Side-chain swaps in an antibody Fv against a staphylococcal Asp23/Gls24 protein

The target is an Asp23/Gls24 family envelope stress response protein from Staphylococcus: MVKISEQAQTNLGEIEISTEVIARTVSIATSQIEGLHGHFKELKNADFDAITPRQLNKGLRISIDNNSVYIDIYCAFEYGVNIAETAKNIQQTVYNSLKSLTSIEPEQINIHISHIATKQVNNNK

The starting Fv, numbered sequentially along each chain: VH: EVQLVQSGAEVKKPGSSVKVSCKASGGTLSDFDISWVRQAPGQGLEWMGGIVTSFDRKNYAQKFQGRVTITADESTSTAYMELSSLRSEDTAVYYCARQDDDNGTFDIWGQGTLVTVSS VL: NFMLTQPHSVSESPGKTVTISCTRSSGSIEDNDLYWYQQRPGSAPTTVIYRYDKRPSGVPDRFSGSIDSSSNSASLTISGLKTEDEADYYCQSEDYYTQLEVFGGGTKLTVL

Backbone model:
């Protein structure tokens, strides 16, 4: 749980955001980035209401320490994308989505690029 | 009909390292998550760590952090677990297991690898 | 980090019903899925319950799972006990956000 009562400027009590809401927001935002391969590319067309918690968190690690949020995103990129620019785009989109939807300003958004998809080669038919 | 085939039994001295292999057949390693689970004689199952091969994401149980290294080689469809600074209490059967993407269960297990640590 | 606590052993007669408990030490049991495994001597474990209460194909319907959120525990229930049910049983759960997995200590079921 993350408390956002100061960020939301309320004096009526506590507002707490669950890790599930953070994970869902991050996954949706990441899946919208062009040039991703694998899990997040598949999530782009997924029904997020039907996704299990395990599947939702497969490409994420979310850590909360002293109410600070740390996000690790594990992804693969399509062949030929600009790696640095795509990674920065993920960071900015995730940051903006969390801040806009939940008022959370994550302390870190770390992008872990596991591989670049090989260039697709058609069967020799 | 994926199968996980592990390397053979090993006898090790205290202070050394062991590296156990786990080869997937009937599928590719990039299609699933691999965990390593050990079982000391007469004891229960103990999760050591795992790798999500599609992301090269590694997670280790706190007990083994700093002593265990889990890797995968997609070209040979083989995962590895290396445990360093071996002690007599590390004597166990070491299993690799696949975690199913949909239901989350460990549904395919290797045959196990006995590692004996003795002077 | 959390622990899953099981009784060390349970026993019951053929045809009867047994329940094996699994208590989670921290974090809500309903926030992370829970699984049950059967292990016979010399064999790798096999799944009998996944995601609290679901049976894989081929597992008899006399195996059932449940949770009790007030005690932060899960239960494996085996009705109509058969001698082939004699095995070790483990619960297992995970923390989806940190990707850590934990097994319970195991319960030896004896069918007298």
């Amino acid at each position: 749980m993350v408390k956002i009562s100061e960020q939301a400027q309320t004096n009526l009590g506590e507002i707490e955001i669950s890790t599930e809401v953070i994970a869902r927001t991050v996954s949706i935002a990441t899946s919208q980035i062009e040039g991703l391969h694998g899990h997040f590319k598949e999530l782009k067309n997924a029904d997020f209401d039907a996704i299990t918690p395990r599947q939702l968190n497969k490409g994420l690690r979310i850590s909360i320490d002293n109410n600070s949020v740390y996000i690790d995103i594990y992804c693969a990129f399509e062949y030929g994308v600009n790696i640095a620019e795509t990674a920065k785009n993920i960071q900015q989109t995730v940051y903006n989505s969390l801040k806009s939807l939940t008022s959370i300003e994550p302390e870190q958004i770390n992008i872990h690029i596991s591989h670049i998809a090989t260039k697709q080669v058609n069967n020799n038919k | 009909e994926v199968q996980l085939v592990q390397s053979g039994a090993e006898v090790k001295k205290p202070g050394s390292s062991v590296k156990v292999s786990c080869k997937a057949s009937g599928g590719t390693l990039s299609d699933f998550d691999i965990s390593w689970v050990r079982q000391a004689p007469g004891q229960g199952l103990e999760w050591m760590g795992g790798i999500v091969t599609s992301f090269d994401r590694k997670n280790y149980a706190q007990k083994f952090q700093g002593r265990v290294t889990i890797t995968a080689d997609e070209s040979t469809s083989t995962a590895y677990m290396e445990l360093s600074s071996l002690r007599s209490e590390d004597t166990a059967v070491y299993y690799c297991a696949r975690q199913d993407d949909d239901n989350g269960t460990f549904d395919i297990w290797g045959q196990g690898t006995l590692v004996t640590v003795s002077s | 980090n959390f622990m899953l606590t099981q009784p060390h052993s349970v026993s019951e007669s053929p045809g009867k019903t047994v329940t094996i408990s699994c208590t989670r030490s921290s974090g809500s049991i309903e926030d992370n899925d829970l699984y049950w495994y059967q292990q016979r001597p010399g064999s790798a474990p096999t799944t009998v319950i996944y995601r609290y209460d679901k049976r894989p194909s081929g597992v008899p319907d006399r195996f059932s799972g449940s949770i009790d959120s007030s005690s932060n525990s899960a239960s494996l229930t085996i009705s109509g006990l058969k001698t082939e049910d004699e095995a070790d049983y483990y619960c297992q759960s995970e923390d989806y956000y940190t990707q850590l997995e934990v097994f319970g200590g195991g319960t030896k079921l004896t069918v007298l």

No experiment stands behind these structures or binding outcomes; all are predictions.

The first candidate is heavy K58A in CDR-H2, where the lysine's backbone hydrogen-bonds to target R61. The variant gives predicted affinity parity, so the parent sequence stays. Alanine only grazes R61, and heavy R57 loses its bond to the backbone of target K58. The lysine side chain appears to contribute little.

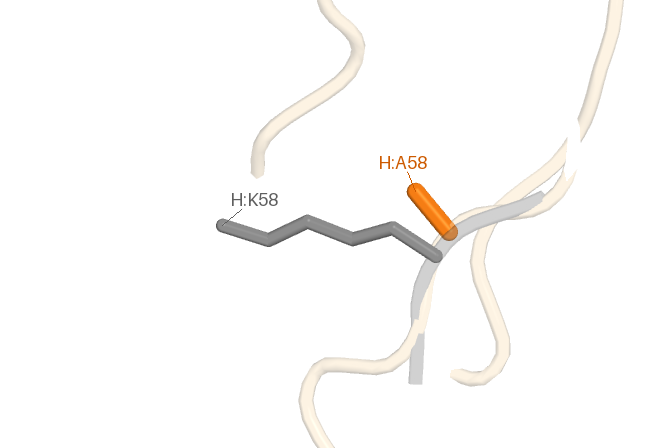
Heavy K58A, with the old side chain gray and the new one orange; target residues, blue in close-ups, are too distant to be drawn here. In every panel, a dashed line is a polar contact in that particular model; a bond that most other predictions lack is treated as absent in the text.

Heavy R57Y replaces a CDR-H2 arginine that bonds to the backbone of target K58 and L60, rests against Y74 and sits near the like-charged R61. For this swap, modelled binding is essentially unaffected, and arginine stays. Tyrosine lies against target R61 and Y74 and hydrogen-bonds to R61, while light E94 and Q99 gain polar contacts. These gains plausibly offset the lost backbone bonds.

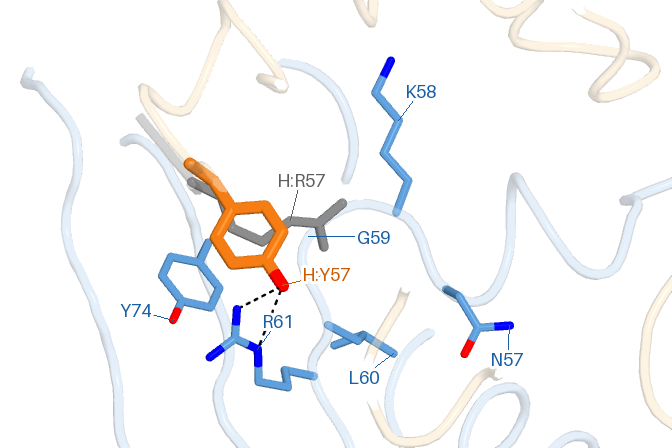
Heavy R57Y with target N57, K58, L60, R61 and Y74.

Heavy F55L removes a CDR-H2 ring nestled among target H39, K58, G59, Y74 and C75. The swap strengthens predicted binding and enters the parent sequence. Leucine keeps all those neighbours except G59, while heavy S54 loses its backbone bond to target S114. The contacts do not explain the gain, though a compact, branched hydrophobe may fit this patch better.

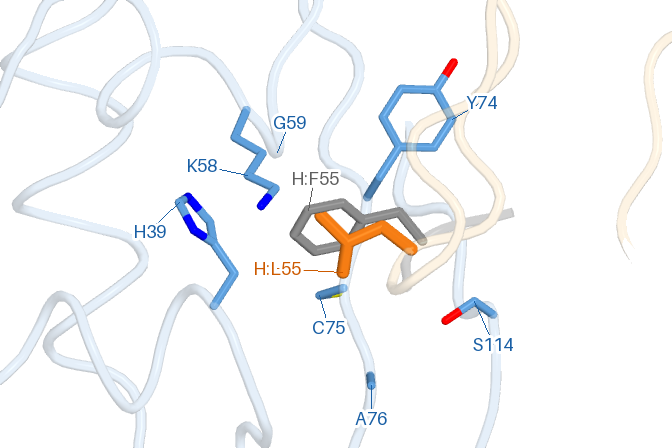
Heavy F55L among target H39, K58, G59, Y74 and C75.

Light Y97N alters a CDR-L3 tyrosine that covers target T19, E20, A23 and N57 and pairs backbone to backbone with I62. Predicted affinity comes out level, and tyrosine is retained. Asparagine leaves those helical residues but touches target I62 and bonds to its backbone. Heavy N59 loses its bond to target R61, but new contacts, including a salt bridge from heavy D101 to target R54, may compensate.

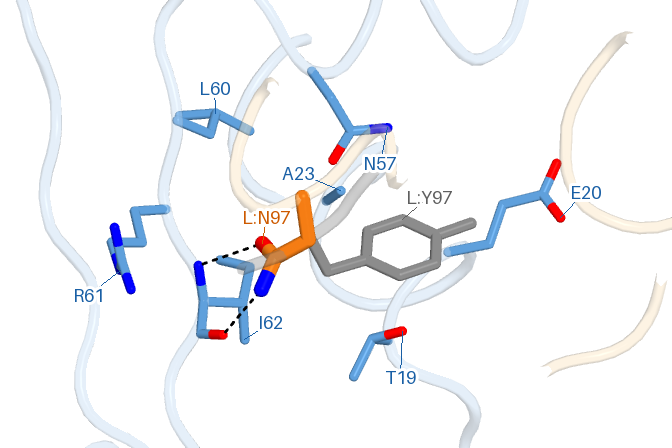
Light Y97N with target T19, E20, A23, N57 and I62.

Heavy D101F puts a ring in place of a CDR-H3 aspartate that forms a salt bridge with target K58. Here computed binding suffers, and the swap is dropped. Phenylalanine leans on target Q55 and bonds to it through its own backbone, apparently a poor exchange for the charge pair.

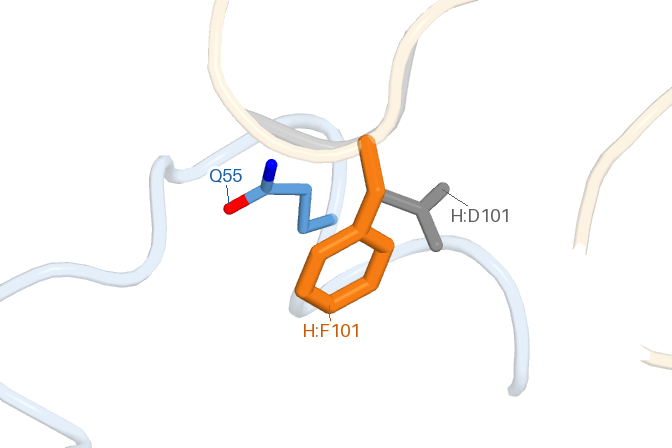
Heavy D101F beside target Q55, with the old binder laid onto the new pose.

Heavy S54E lengthens a CDR-H2 serine that only brushes target K58, S114 and H115. The swap is predicted to strengthen binding and joins the parent sequence. Glutamate hydrogen-bonds to the backbone of target H39, while its own backbone bonds to S114 and H115. Its reach and ability to accept hydrogen bonds probably secure a loosely engaged part of the loop.

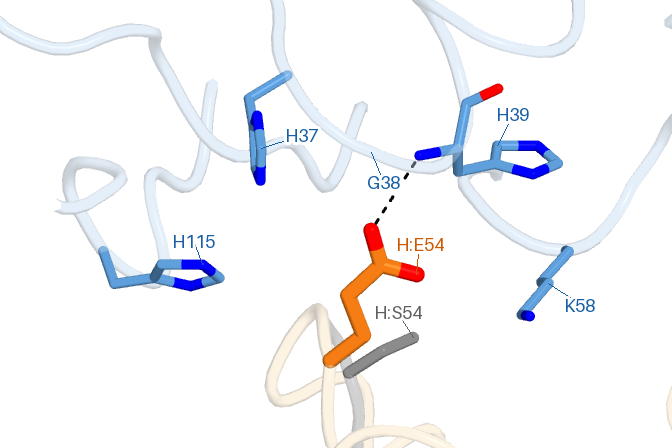
Heavy S54E with target H37, G38, H39, K58 and H115.

Heavy D102E extends a CDR-H3 aspartate in marginal contact with target Q55. The result is parity in predicted affinity, and the parent sequence is unchanged. Glutamate merely skims target T52 and Q55, so the extra length seems to find no useful partner.

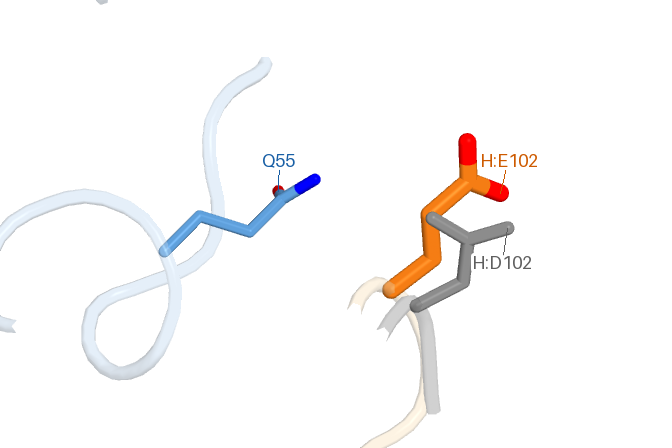
Heavy D102E near target Q55.

Heavy L55K introduces a charge where leucine sits against target H39, K58, Y74 and C75. With this swap, predicted binding suffers badly, and leucine stays. The candidate yields no reliable pose, so its contacts cannot be read. A likely cause is the cost of burying a positive charge in a partly nonpolar patch beside target K58.

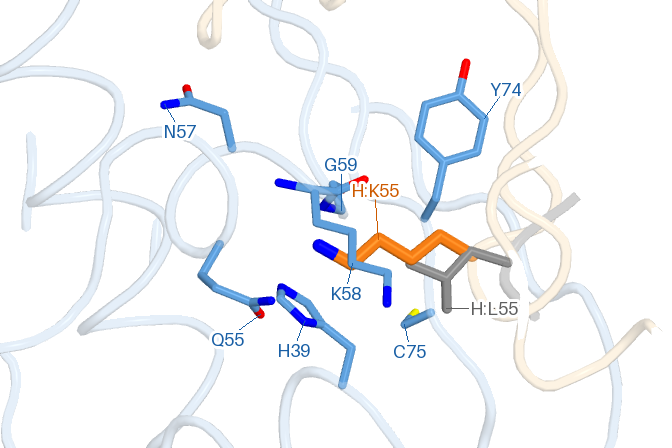
Heavy L55K laid onto the earlier design's pose, with target H39, K58, G59, Y74 and C75.

Heavy V52I enlarges a CDR-H2 valine that rests on target K58. The swap weakens modelled binding and is set aside. Isoleucine still meets that lysine, but heavy L55 loses target H39 and light Y97 loses target A23. The added bulk may nudge the Fv out of its close fit.

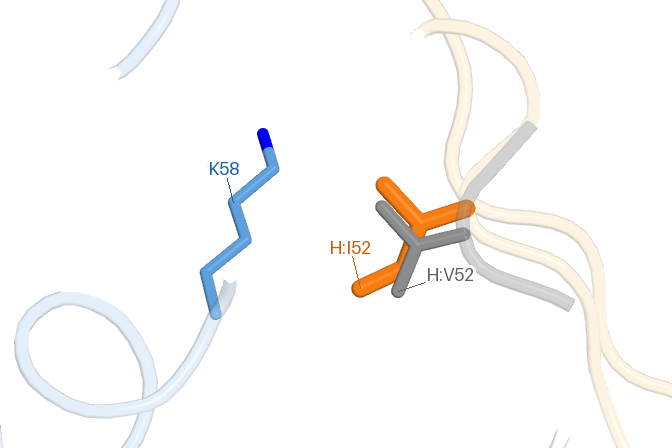
Heavy V52I next to target K58.

Heavy L55M substitutes an unbranched side chain for the leucine contacting target H39, K58, Y74 and C75. The variant shows a large predicted affinity loss and is discarded. Methionine trades target C75 for G59, and heavy E54 exchanges its backbone bond to target H115 for a salt bridge with target K58. These modest shifts hardly explain so large a drop, but shape seems to matter as well as hydrophobicity.

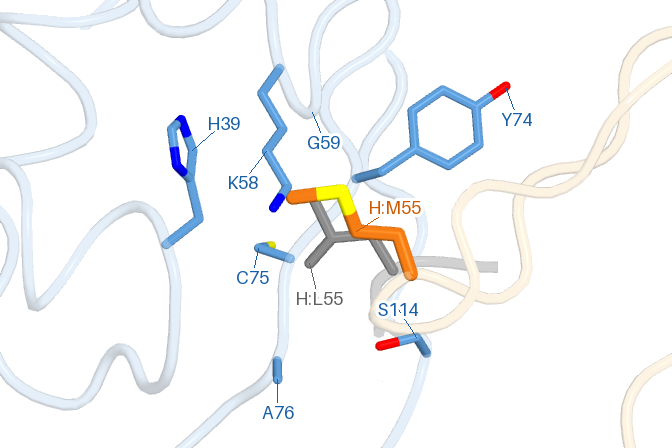
Heavy L55M among target H39, K58, G59, Y74 and C75.

Light Y96D replaces a CDR-L3 tyrosine lying along target P53, R54 and N57. In this case computed binding is about the same, and the parent sequence keeps tyrosine. Aspartate still touches target P53, and its backbone bonds to N57, which may make up for the missing ring.

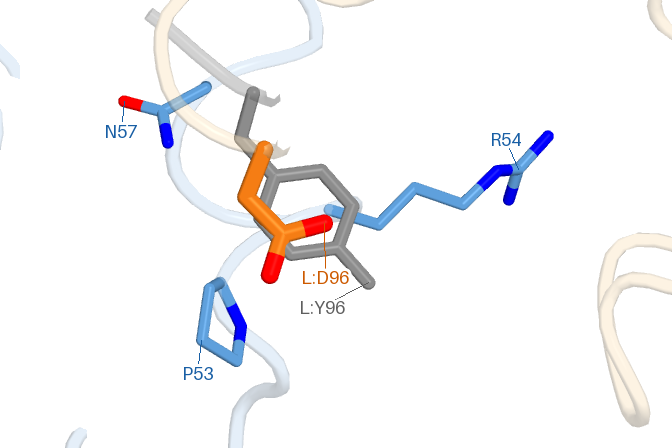
Light Y96D with target P53, R54 and N57.

Heavy E54Q neutralizes the glutamate bonded to target H39, S114 and H115. The swap weakens predicted binding, so glutamate remains. Glutamine makes only glancing contacts, and heavy K58 loses its backbone bond to target R61. Since the two side chains are similar in size, the earlier gain over serine probably depends on the carboxylate rather than on length alone.

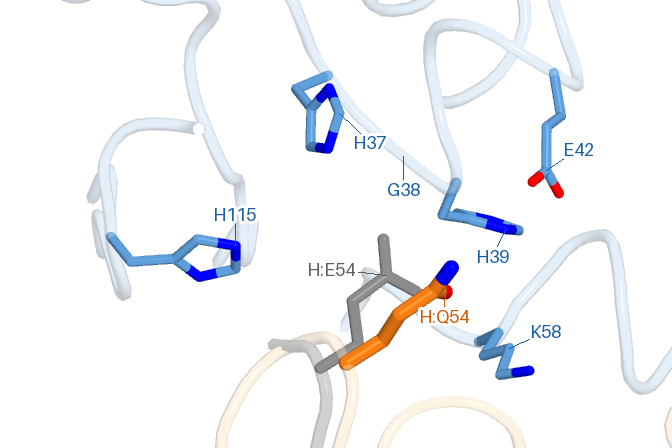
Heavy E54Q with target G38, H39, E42, K58 and H115.

Heavy R57A truncates the arginine, which now bonds to the backbone of target N57 and K58 and presses against K58 and Y74. Predicted affinity falls, and the swap is not kept. Alanine retains only target Y74. Heavy L55 loses target H39, and heavy E54 again trades target H115 for a salt bridge with target K58. As tyrosine is tolerated here, the position seems to need a large side chain that can hydrogen-bond, with charge optional.

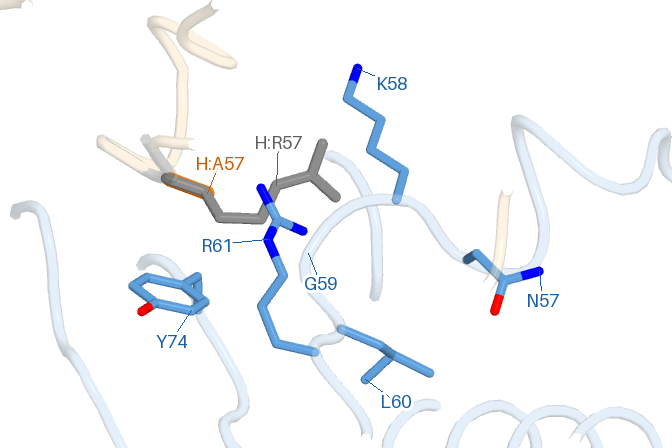
Heavy R57A with target N57, K58, L60, R61 and Y74.

Light Q99H changes a CDR-L3 glutamine that hydrogen-bonds to the backbone of target N57 and L60. With histidine, modelled binding improves, and the swap enters the parent sequence. The ring preserves those bonds and also settles against target N57 and R61. Heavy D100 and light Y97 gain backbone bonds to target R54 and I62 respectively, while heavy E54 gives up target H115 and pairs with target K58. Added packing with the polar anchors intact is the likely benefit.

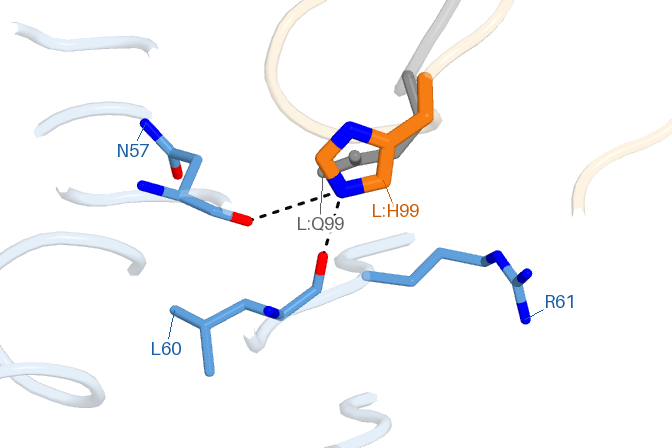
Light Q99H with target N57, L60 and R61.

Heavy L29F enlarges a CDR-H1 leucine that has no persistent contact with the target. The swap leaves predicted binding effectively unchanged and is not adopted. Heavy D100 loses its backbone bond to target R54, but phenylalanine also stays off the interface, which probably explains the indifference.

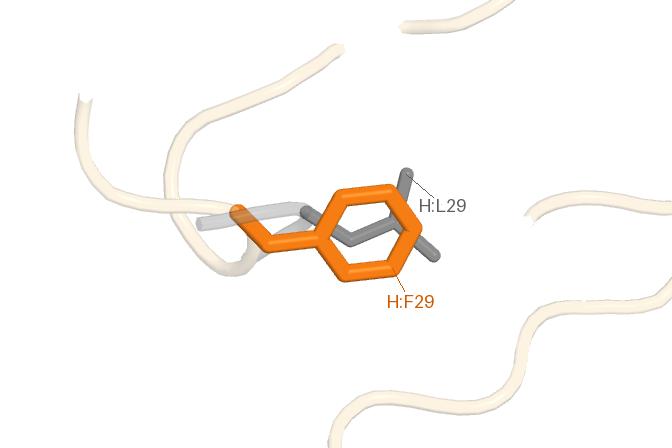
Heavy L29F, with no target residue near enough to draw.

The best design carries heavy S54E/F55L and light Q99H, and is predicted to bind far better than the starting Fv: VH: EVQLVQSGAEVKKPGSSVKVSCKASGGTLSDFDISWVRQAPGQGLEWMGGIVTELDRKNYAQKFQGRVTITADESTSTAYMELSSLRSEDTAVYYCARQDDDNGTFDIWGQGTLVTVSS VL: NFMLTQPHSVSESPGKTVTISCTRSSGSIEDNDLYWYQQRPGSAPTTVIYRYDKRPSGVPDRFSGSIDSSSNSASLTISGLKTEDEADYYCQSEDYYTHLEVFGGGTKLTVL

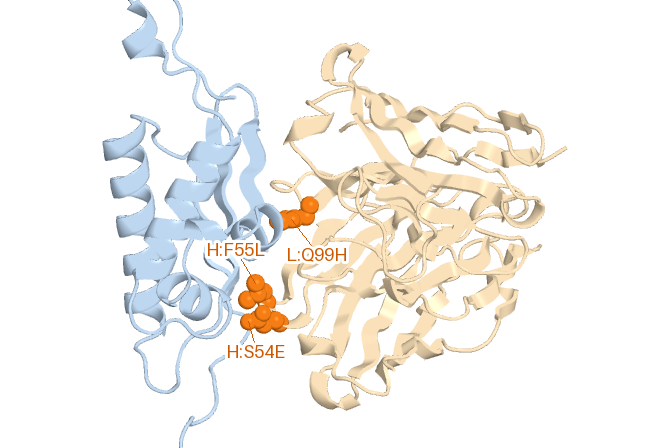
The whole final complex, with the target pale blue, the binder pale orange and side chains that differ from the start as orange spheres.

For this target, the predictions favor a closely fitted CDR-H2: valine at heavy 52 against target K58, glutamate at heavy 54 reaching the backbone of target H39, leucine at heavy 55 against target H39, K58, Y74 and C75, and a large hydrogen-bonding residue at heavy 57. Acids meet the target's basic helix, with heavy D33 and light E94 paired to target R54, and heavy E54 and D101 to target K58. At light 99, histidine is favored, bonding to the target's backbone while adding ring contact.

The predictions argue against lysine or methionine at heavy 55 above all, and also against extra bulk at heavy 52, loss of the acid at heavy 54 or 101, and truncation at heavy 57. Heavy 29, 58 and 102 and light 96 and 97 each tolerate the one swap tried, with no expected gain.